# Notebook: a helical minibinder against a putative pre-16S rRNA nuclease

The target is a putative pre-16S rRNA nuclease from a Clostridiales bacterium, and the binder is a 70-residue helical minibinder. The chosen site is a mixed surface. Greasy patches lie between lysines and acidic residues, so a binder must cover the patches while placing each charge near a suitable partner. Structures and effects here are computed, not measured: each effect rests on how a structure prediction model scored the interface.

Target sequence: MQYFRKMGIDYGKARMGVAFSDLSCTIASADHIYKTQTEEKDLQYFKSLIAQKSVNLVVFGLPLNADGTVCEMTEVVQSFANKLKDFANVEVAFQDERYTSFEAEEYLKEAGIKWEKRKELLDKVSAQIILQNYLDEHPKQ

Starting design: MTVEEYFRYLLQKHRDNRALVIILSIHFDEFRRDEFSEERVREAREELSGYLDPEELEAFLRLLREEFGR

Predicted complex (target, then binder):
Amino acid sequence: MQYFRKMGIDYGKARMGVAFSDLSCTIASADHIYKTQTEEKDLQYFKSLIAQKSVNLVVFGLPLNADGTVCEMTEVVQSFANKLKDFANVEVAFQDERYTSFEAEEYLKEAGIKWEKRKELLDKVSAQIILQNYLDEHPKQ
Amino acid sequence: MTVEEYFRYLLQKHRDNRALVIILSIHFDEFRRDEFSEERVREAREELSGYLDPEELEAFLRLLREEFGR
Repeated sequence: MQYFRKMGIDYGKARMGVAFSDLSCTIASADHIYKTQTEEKDLQYFKSLIAQKSVNLVVFGLPLNADGTVCEMTEVVQSFANKLKDFANVEVAFQDERYTSFEAEEYLKEAGIKWEKRKELLDKVSAQIILQNYLDEHPKQ
Repeated sequence: MTVEEYFRYLLQKHRDNRALVIILSIHFDEFRRDEFSEERVREAREELSGYLDPEELEAFLRLLREEFGR
């Protein structure tokens, strides 16, 4: 039986946080931060990573205005996600991320992690929260 | 038991504690990607001590040293 992981991405113009699920798709864990380059290089990088990790679904954090309306970054993320879907032959989904950075910051502060280190970790912890929220809302997907 | 197997065990056991899952994942990634040092071990002990019981914590740290400490 073939098993697949889910991937979470906190998309950014400069950096992207990356998280993966376990093979049972119940627990998300932060994996790394990818430095954003050109769109072509980014798509190729993620296509290779999707194959390496046996990913069948990529969950993107969906940036929205505080009131839930679309902003320019919403369209940027959706455009990249749709291109990746076609380029890597993978499914994509979106998860509201309006509160994930605040949530990530609070977890890191509670653990006693100092501000400088929290700043370095925030994007990948946000990706973990994005993916975990998706998994919790879609069990057995 | 490898450190990765124990890490996955701890994640599954404590899956309802989101903070622990996050902090444990950060430390496992740092040991996996960066050069080993006893400073990283002390940092992991400090940051995880509020989340893992002492036996789990010391077992995890011992396995990290065995896998990455040369």

On the target, a strand running from Ala28 to His32 offers small residues and then the acidic Asp31. A helical face presents Tyr107, Leu121, Val125 and Ile129, with Lys117 and Lys124 close by. Ile27 and Ile113 sit in loops. In the starting model, binder helix 2 ran through the middle of this surface, helix 1 covered Ile27, and helix 3 reached toward Ile113 and Lys117.

## Helix 2 along the Ala28–His32 strand

Round 1 made Ser25Arg/Arg32Ala, and the predicted effect was strongly negative; the starting design remained the current lead. Binder Ser25 had rested against target Ser29, and binder Arg32 had formed a salt bridge with target Asp31. Neither new side chain had a reliably modelled position, so the contacts cannot explain the drop. A long, charged arginine replacing a small serine is a plausible cause, but the pair was not separated.

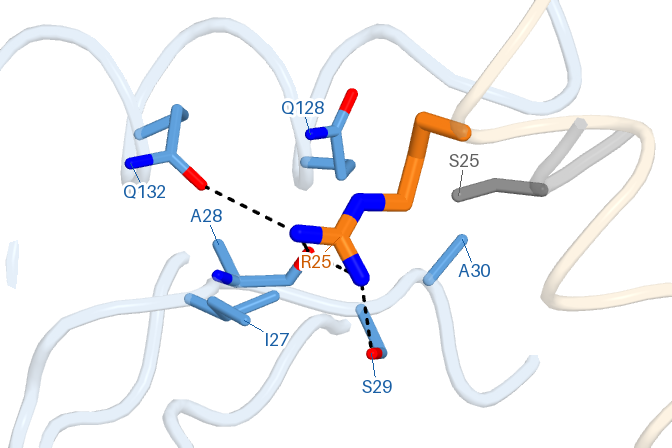
Ser25Arg on the binder, with target Ser29, Gln128 and Gln132 among the residues drawn; old side chain gray, new one orange, target residues blue. Only one of the repeated predictions is pictured each time, with dashes for its possible hydrogen bonds; a bond that most other predictions lack is treated as absent in the text.

Round 2 tested Arg33Tyr alone, which scored below the lead, so Arg33 stayed. The arginine had paired with target Asp31 and lain against His32. Tyr33 made only slight contact with Asp31, and binder Ser25 lost its packing on target Ser29. Losing a positive charge beside an acidic residue probably contributed.

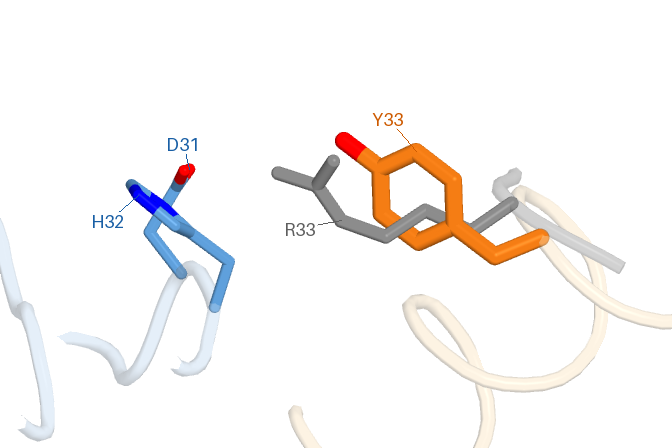
Arg33Tyr on the binder, beside target Asp31 and His32.

Round 3 combined Leu11Phe/Asp29Lys, a change disfavored by the calculation, and the lead was kept. Phe11 still covered target Ile27, as Leu11 had. At position 29, the salt bridge with target Lys124 gave way to one with Asp31. New contacts appeared elsewhere, including a salt bridge from binder Arg8 to target Asp22, while Arg18 lost its salt bridge with Glu103. A likely cost is that Lys29 put a positive charge in the neighborhood of Lys124, though Phe11 may share the blame.

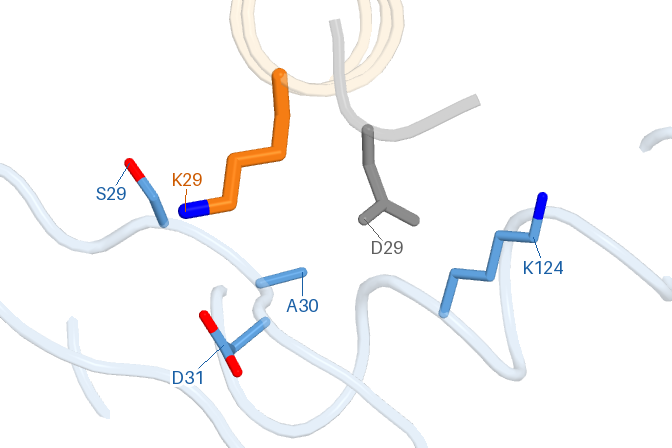
Asp29Lys on the binder, with target Ser29, Ala30, Asp31 and Lys124.

In round 4, Asp29Glu/Glu30Tyr made the modelled interface deteriorate, and neither substitution was adopted. Glu29 kept the salt bridge with target Lys124 and also touched Asp31. Glu30 had held a salt bridge with Lys117, whereas Tyr30 made only light contact with Lys117, Leu121 and Lys124. Tyrosine cannot replace the lost negative charge, which may explain the result, but the two changes came together.

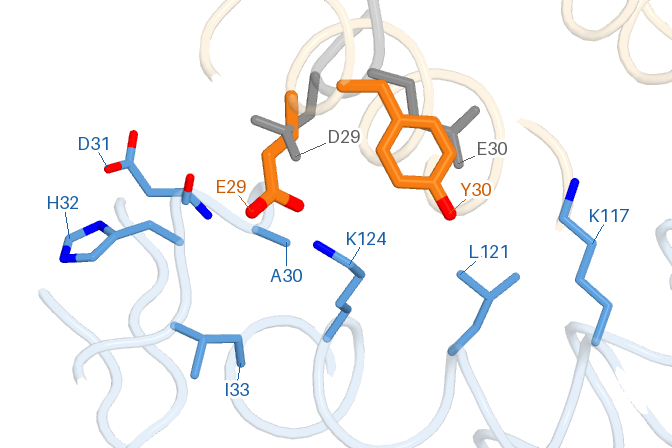
Asp29Glu and Glu30Tyr on the binder, with target Asp31, Lys117, Leu121 and Lys124 among the residues drawn.

Round 5 made the single substitution Asp29Ser. The modelled interface improved by a large margin, and Ser29 was carried forward in a new lead. The salt bridge with target Lys124 became a hydrogen bond, and the serine packed on Asp31. Two contacts with target glutamines, Arg18 on Gln132 and Ile22 on Gln128, disappeared. A small, neutral, polar side chain may suit a spot between a lysine and an aspartate better than a charge of either sign.

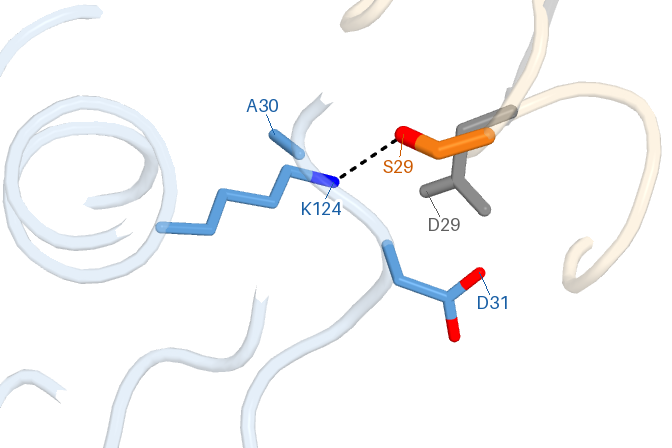
Asp29Ser on the binder, with target Ala30, Asp31 and Lys124.

## The Tyr107 face and the helix 3 edge

Round 6 brought Val21Arg/Glu47Ala, which scored far below the lead and was dropped. Val21 had made only marginal contact with the target, and so did Arg21. Glu47 had packed on target Ile113 and paired with Lys117; Ala47 touched Ala111 instead. Around target Tyr107, packing by binder Arg18 and Ala19 was lost, though Arg18 gained a hydrogen bond there and Ile26 gained packing. Placing a large charged side chain near greasy Ile27 may have been costly, but the damage cannot be assigned to either substitution.

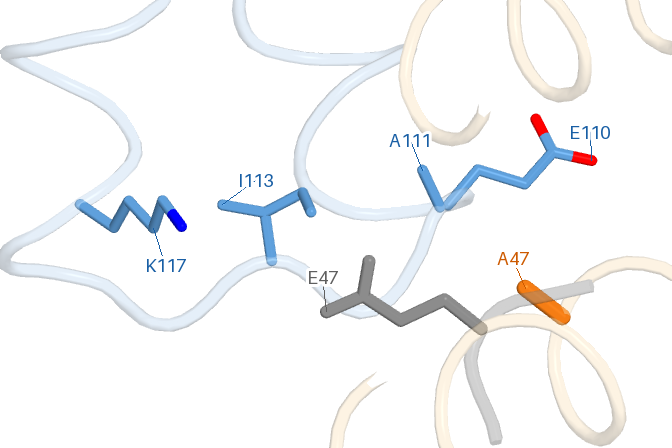
Glu47Ala on the binder, with target Glu110, Ala111, Ile113 and Lys117.

In round 7, Leu11Gly/Glu47Asp was heavily disfavored by the calculation, leaving the lead unchanged. Leu11 had covered target Ile27, and Glu47 had contacted Ile113 and Lys117. The model placed neither replacement reliably, so there are no new contacts to interpret. Glycine has no side chain with which to cover an isoleucine, which could account for part of the loss.

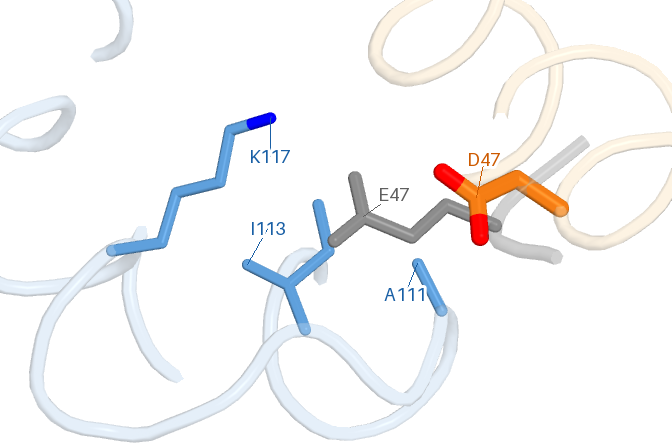
Glu47Asp on the binder, with target Ala111, Ile113 and Lys117.

Round 8 joined Ala19Gln/Arg33Tyr. The predicted effect was positive, and both substitutions entered the lead. Gln19 kept Ala19's packing on target Tyr107, added contact with Glu110, and made a hydrogen bond to the backbone of Tyr107. Tyr33 replaced the arginine's salt bridge with a hydrogen bond to Asp31, and packed on Asp31 and His32. Gln19's added polar contact may have helped. Arg33Tyr had scored lower by itself in the starting design, but the lead now also carried Ser29, so the reason for the reversal remains open.

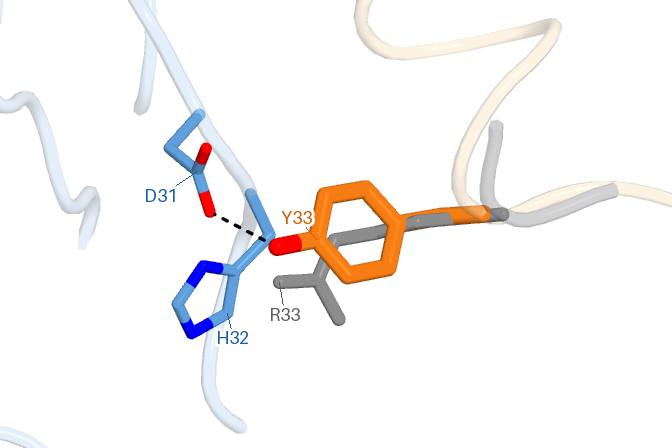
Arg33Tyr on the binder, beside target Asp31 and His32.

Round 9 tried Ile22Leu/Glu30Thr, with a strongly negative predicted effect; Ile22 and Glu30 were retained. Leu22 still packed on target Tyr107 and Val125 and gained Leu108, but lost Ile129. Thr30 had no lasting contact, where Glu30 had paired with Lys117. Binder Glu47 picked up a salt bridge with that lysine, yet the score still fell. The missing negative charge at position 30 is one possible cause, inseparable here from the reshaped contact at 22.

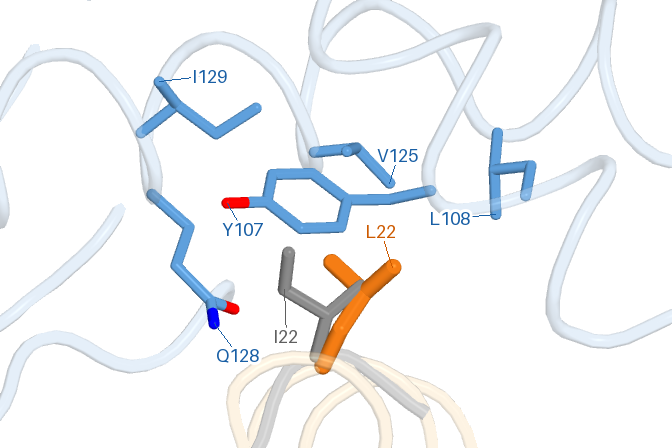
Ile22Leu on the binder, with target Tyr107, Leu108, Val125 and Ile129 among the residues drawn.

## Helix 1 at the Asp22 loop, and the Leu121–Ile113 patch

Round 10 made Arg8Tyr alone, and the score was essentially level with the lead, so Arg8 stayed. The arginine's hydrogen bond to target Ser29 was replaced by packing of Tyr8 on Asp22. Nearby, binder Gln12 gained hydrogen bonds to target Asp22 and Ser24, and binder Glu4 gained a salt bridge with target Arg5. The contacts do not show why these apparent gains brought no benefit.

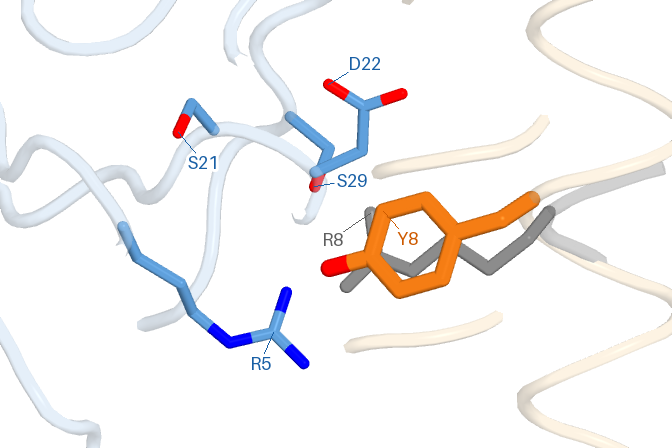
Arg8Tyr on the binder, with target Arg5, Ser21, Asp22 and Ser29.

Round 11 combined Ile26Val/Glu47Gln, which scored above the lead; both substitutions were carried forward. Val26 kept the packing on target Leu121 but gave up Val125. Glu47, which by this stage only grazed Ile113, became a glutamine that packed on it. Binder Glu30 also came to rest against Leu121. Removing a charge beside greasy Ile113 may have helped, but the gain belongs to the pair.

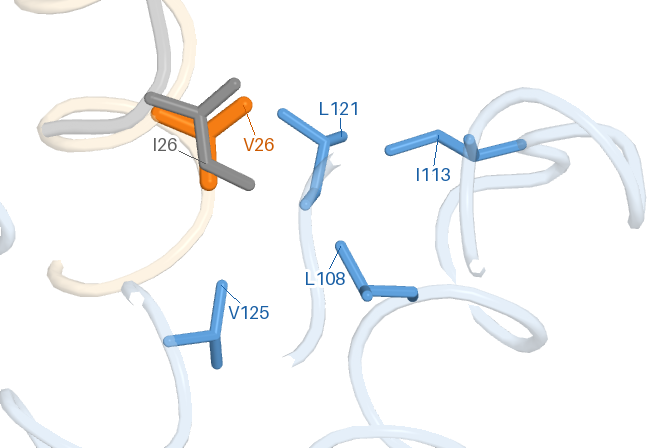
Ile26Val on the binder, with target Leu108, Ile113, Leu121 and Val125.

Round 12 made Arg8Tyr/Pro54Glu, and the calculation favored neither the new version nor the lead, which was kept. In this lead, Arg8 had no stable contact with the target. Tyr8 packed on target Asp22, and binder Gln12 gained hydrogen bonds to Asp22 and Thr26. Position 54, in helix 4, had no steady contact before or after. Loss of Glu30's packing on Leu121 may have offset the gains around helix 1.

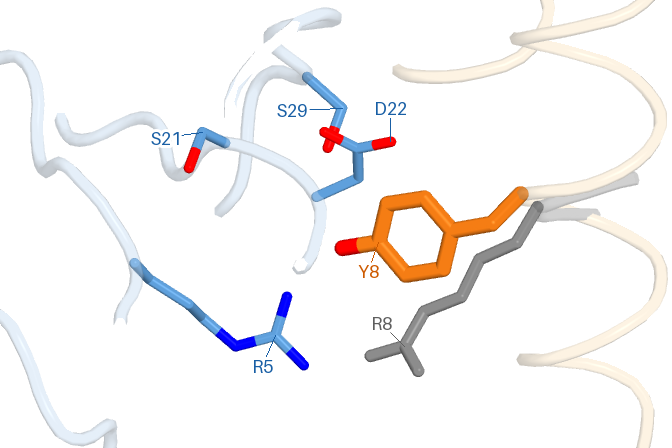
Arg8Tyr on the binder, with target Arg5, Ser21, Asp22 and Ser29.

## Returning to helix 2 and its neighbors

Round 13 tested Ile23Leu/Arg32Met and left the predicted score about where it was; the lead did not change. Leu23 packed on target Ala111 just as Ile23 had. Arg32 had formed a salt bridge with Asp31 while lying near the like-charged Lys53, and Met32 made only faint contact with Asp31. Losing an attraction and a repulsion together may have roughly balanced out.

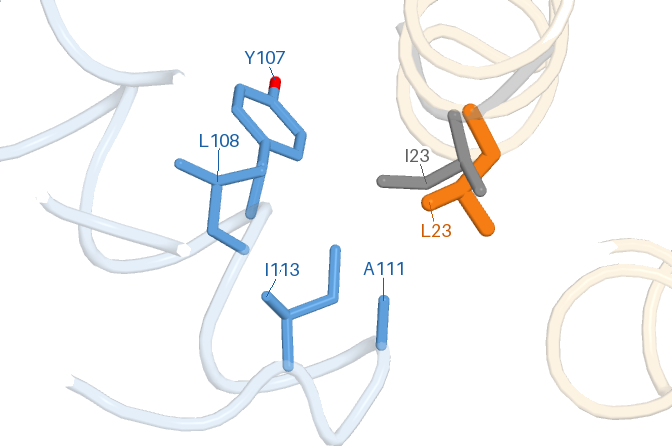
Ile23Leu on the binder, with target Tyr107, Leu108, Ala111 and Ile113.

Round 14 introduced Gln19Gly/Gln47His, with no clear predicted effect, so both glutamines remained. Gly19 lost the hydrogen bond to the backbone of target Tyr107 and nearly all the packing there. His47 still packed on Ile113. Binder Glu43 gained a salt bridge with Lys117, while Ser25 lost its hydrogen bond to Gln128. The new charge pairing may have compensated for what Gly19 gave up.

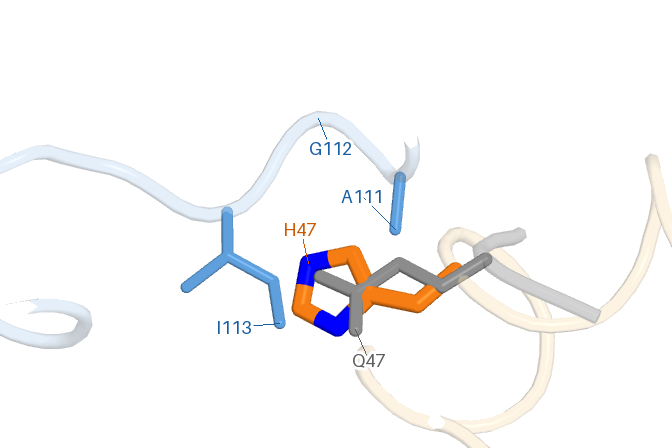
Gln47His on the binder, with target Ala111, Gly112 and Ile113.

Round 15 made Gln12Glu/Arg15Lys, which the calculation rated on a par with the lead; neither was adopted. Glu12 packed on target Ile27 but brought its negative charge close to Asp22. Lys15 kept Arg15's packing on Ile27. The added packing and the like-charge contact may have canceled, while the lysine preserved both charge and contact.

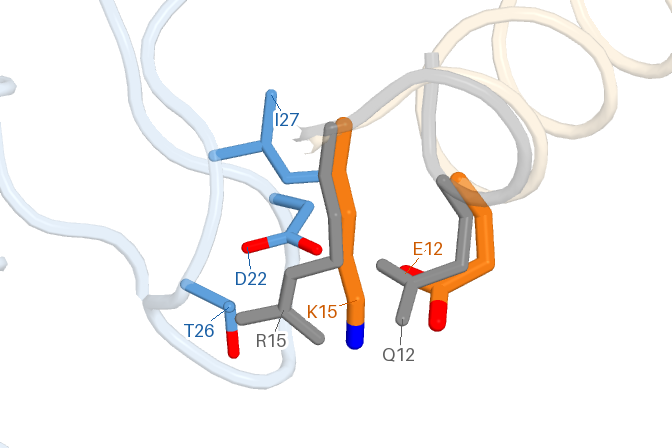
Gln12Glu and Arg15Lys on the binder, with target Asp22, Thr26 and Ile27.

Round 16 paired Arg8Tyr/Glu43Asp, again with hardly any predicted effect, and the lead stood. Tyr8 packed on target Asp22, and binder Gln12 gained hydrogen bonds to Asp22, Ser24 and Thr26. Position 43 had no steady contact with either side chain, consistent with a small role for that substitution.

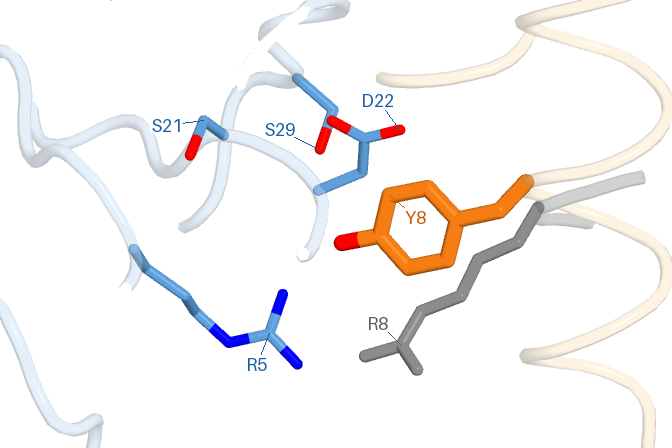
Arg8Tyr on the binder, with target Arg5, Ser21, Asp22 and Ser29.

Round 17 isolated Arg8Tyr in the same lead, and the score was once more nearly unchanged, so Arg8 was retained. Tyr8 made the same contact with target Asp22, and Gln12 gained the same three hydrogen bonds as in the previous round. The contacts look richer, and nothing in them explains why the prediction did not improve.

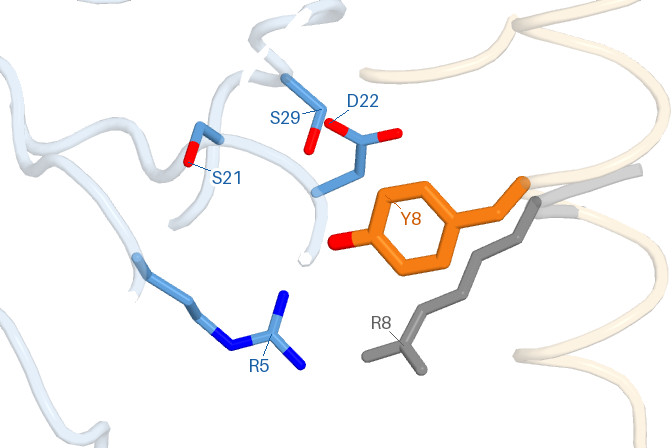
Arg8Tyr on the binder, with target Arg5, Ser21, Asp22 and Ser29.

Round 18 combined Gln19Ile/Arg40Phe, which scored below the lead and was not kept. Ile19 still packed on target Tyr107 and Glu110 but lost the hydrogen bond to Tyr107's backbone. Phe40 had no steady contact, although the change removed a positive charge near Lys117. Binder Glu43 gained a salt bridge with that lysine, and Glu30 lost its packing on Leu121. Both substitutions swapped a polar side chain for a greasy one, in one case beside charged Glu110, which may have been unfavorable.

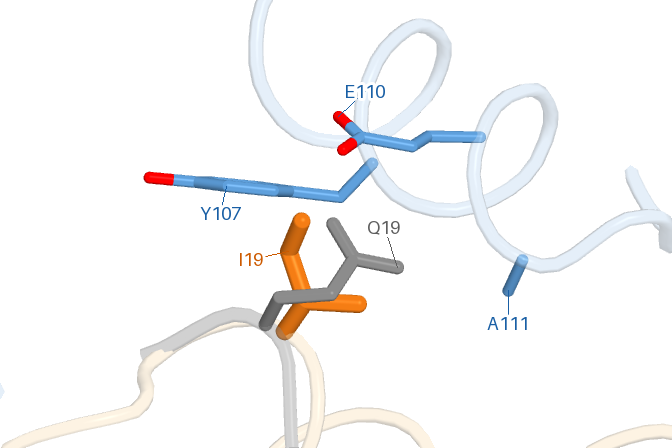
Gln19Ile on the binder, with target Tyr107, Glu110 and Ala111.

## The final interface

The overall best design was the lead from round 11. It carries Ala19Gln, Ile26Val, Asp29Ser, Arg33Tyr and Glu47Gln, and its interface, modelled with confidence, scores far above the starting design.

Final design: MTVEEYFRYLLQKHRDNRQLVIILSVHFSEFRYDEFSEERVREAREQLSGYLDPEELEAFLRLLREEFGR

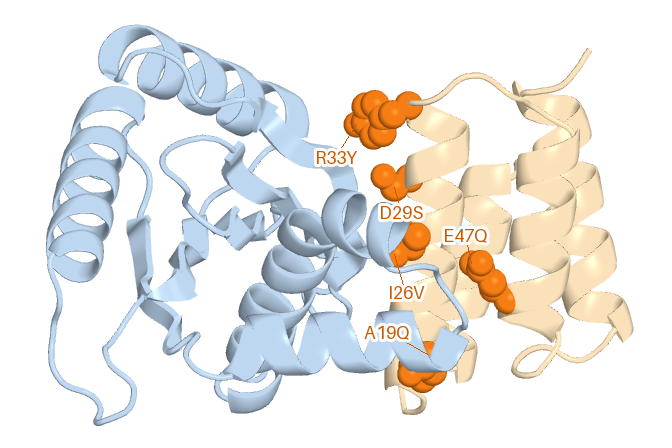
The whole final complex, with the target pale blue, the binder pale orange, and the side chains that differ from the start shown as orange spheres.

## What this target wants from a binder

The predictions favor a binder whose second helix carries most of the interface. Their clearest lesson is at position 29, between target Lys124 and Asp31: serine, tested alone, gave a large gain over aspartate. Lysine and glutamate there appeared only in losing pairs, so avoiding charge is a reasonable but less certain rule. At position 30, a negative charge facing Lys117 looks worth keeping, since tyrosine and threonine both came in pairs that scored lower.

Greasy side chains suit the patches. Position 11 should cover Ile27, position 22 the surface around Tyr107, Val125 and Ile129, and position 26 Leu121. Isoleucine looks safest at 22, and valine serves at 26. Position 23, against Ala111, seems to accept isoleucine or leucine. Position 25, near Ser29, probably needs to stay small, although the arginine that failed there had a partner.

Polar side chains need more care. Glutamine at 19 belongs to the best design, yet glycine was tolerated in a pair, while isoleucine came in a losing one. Tyrosine at 33 depends on its surroundings: it lost alone in the starting design and won later beside Gln19 and Ser29. At 47, glutamine or histidine can pack on Ile113; alanine and aspartate appeared only in pairs that lost badly.

Position 8 is permissive, since tyrosine repeatedly gained contacts without improving the score. That is a useful warning: on this surface, a longer list of contacts does not guarantee a better prediction. What the calculation favors is greasy cover over the patches, a negative charge toward Lys117, and a small neutral side chain between Lys124 and Asp31.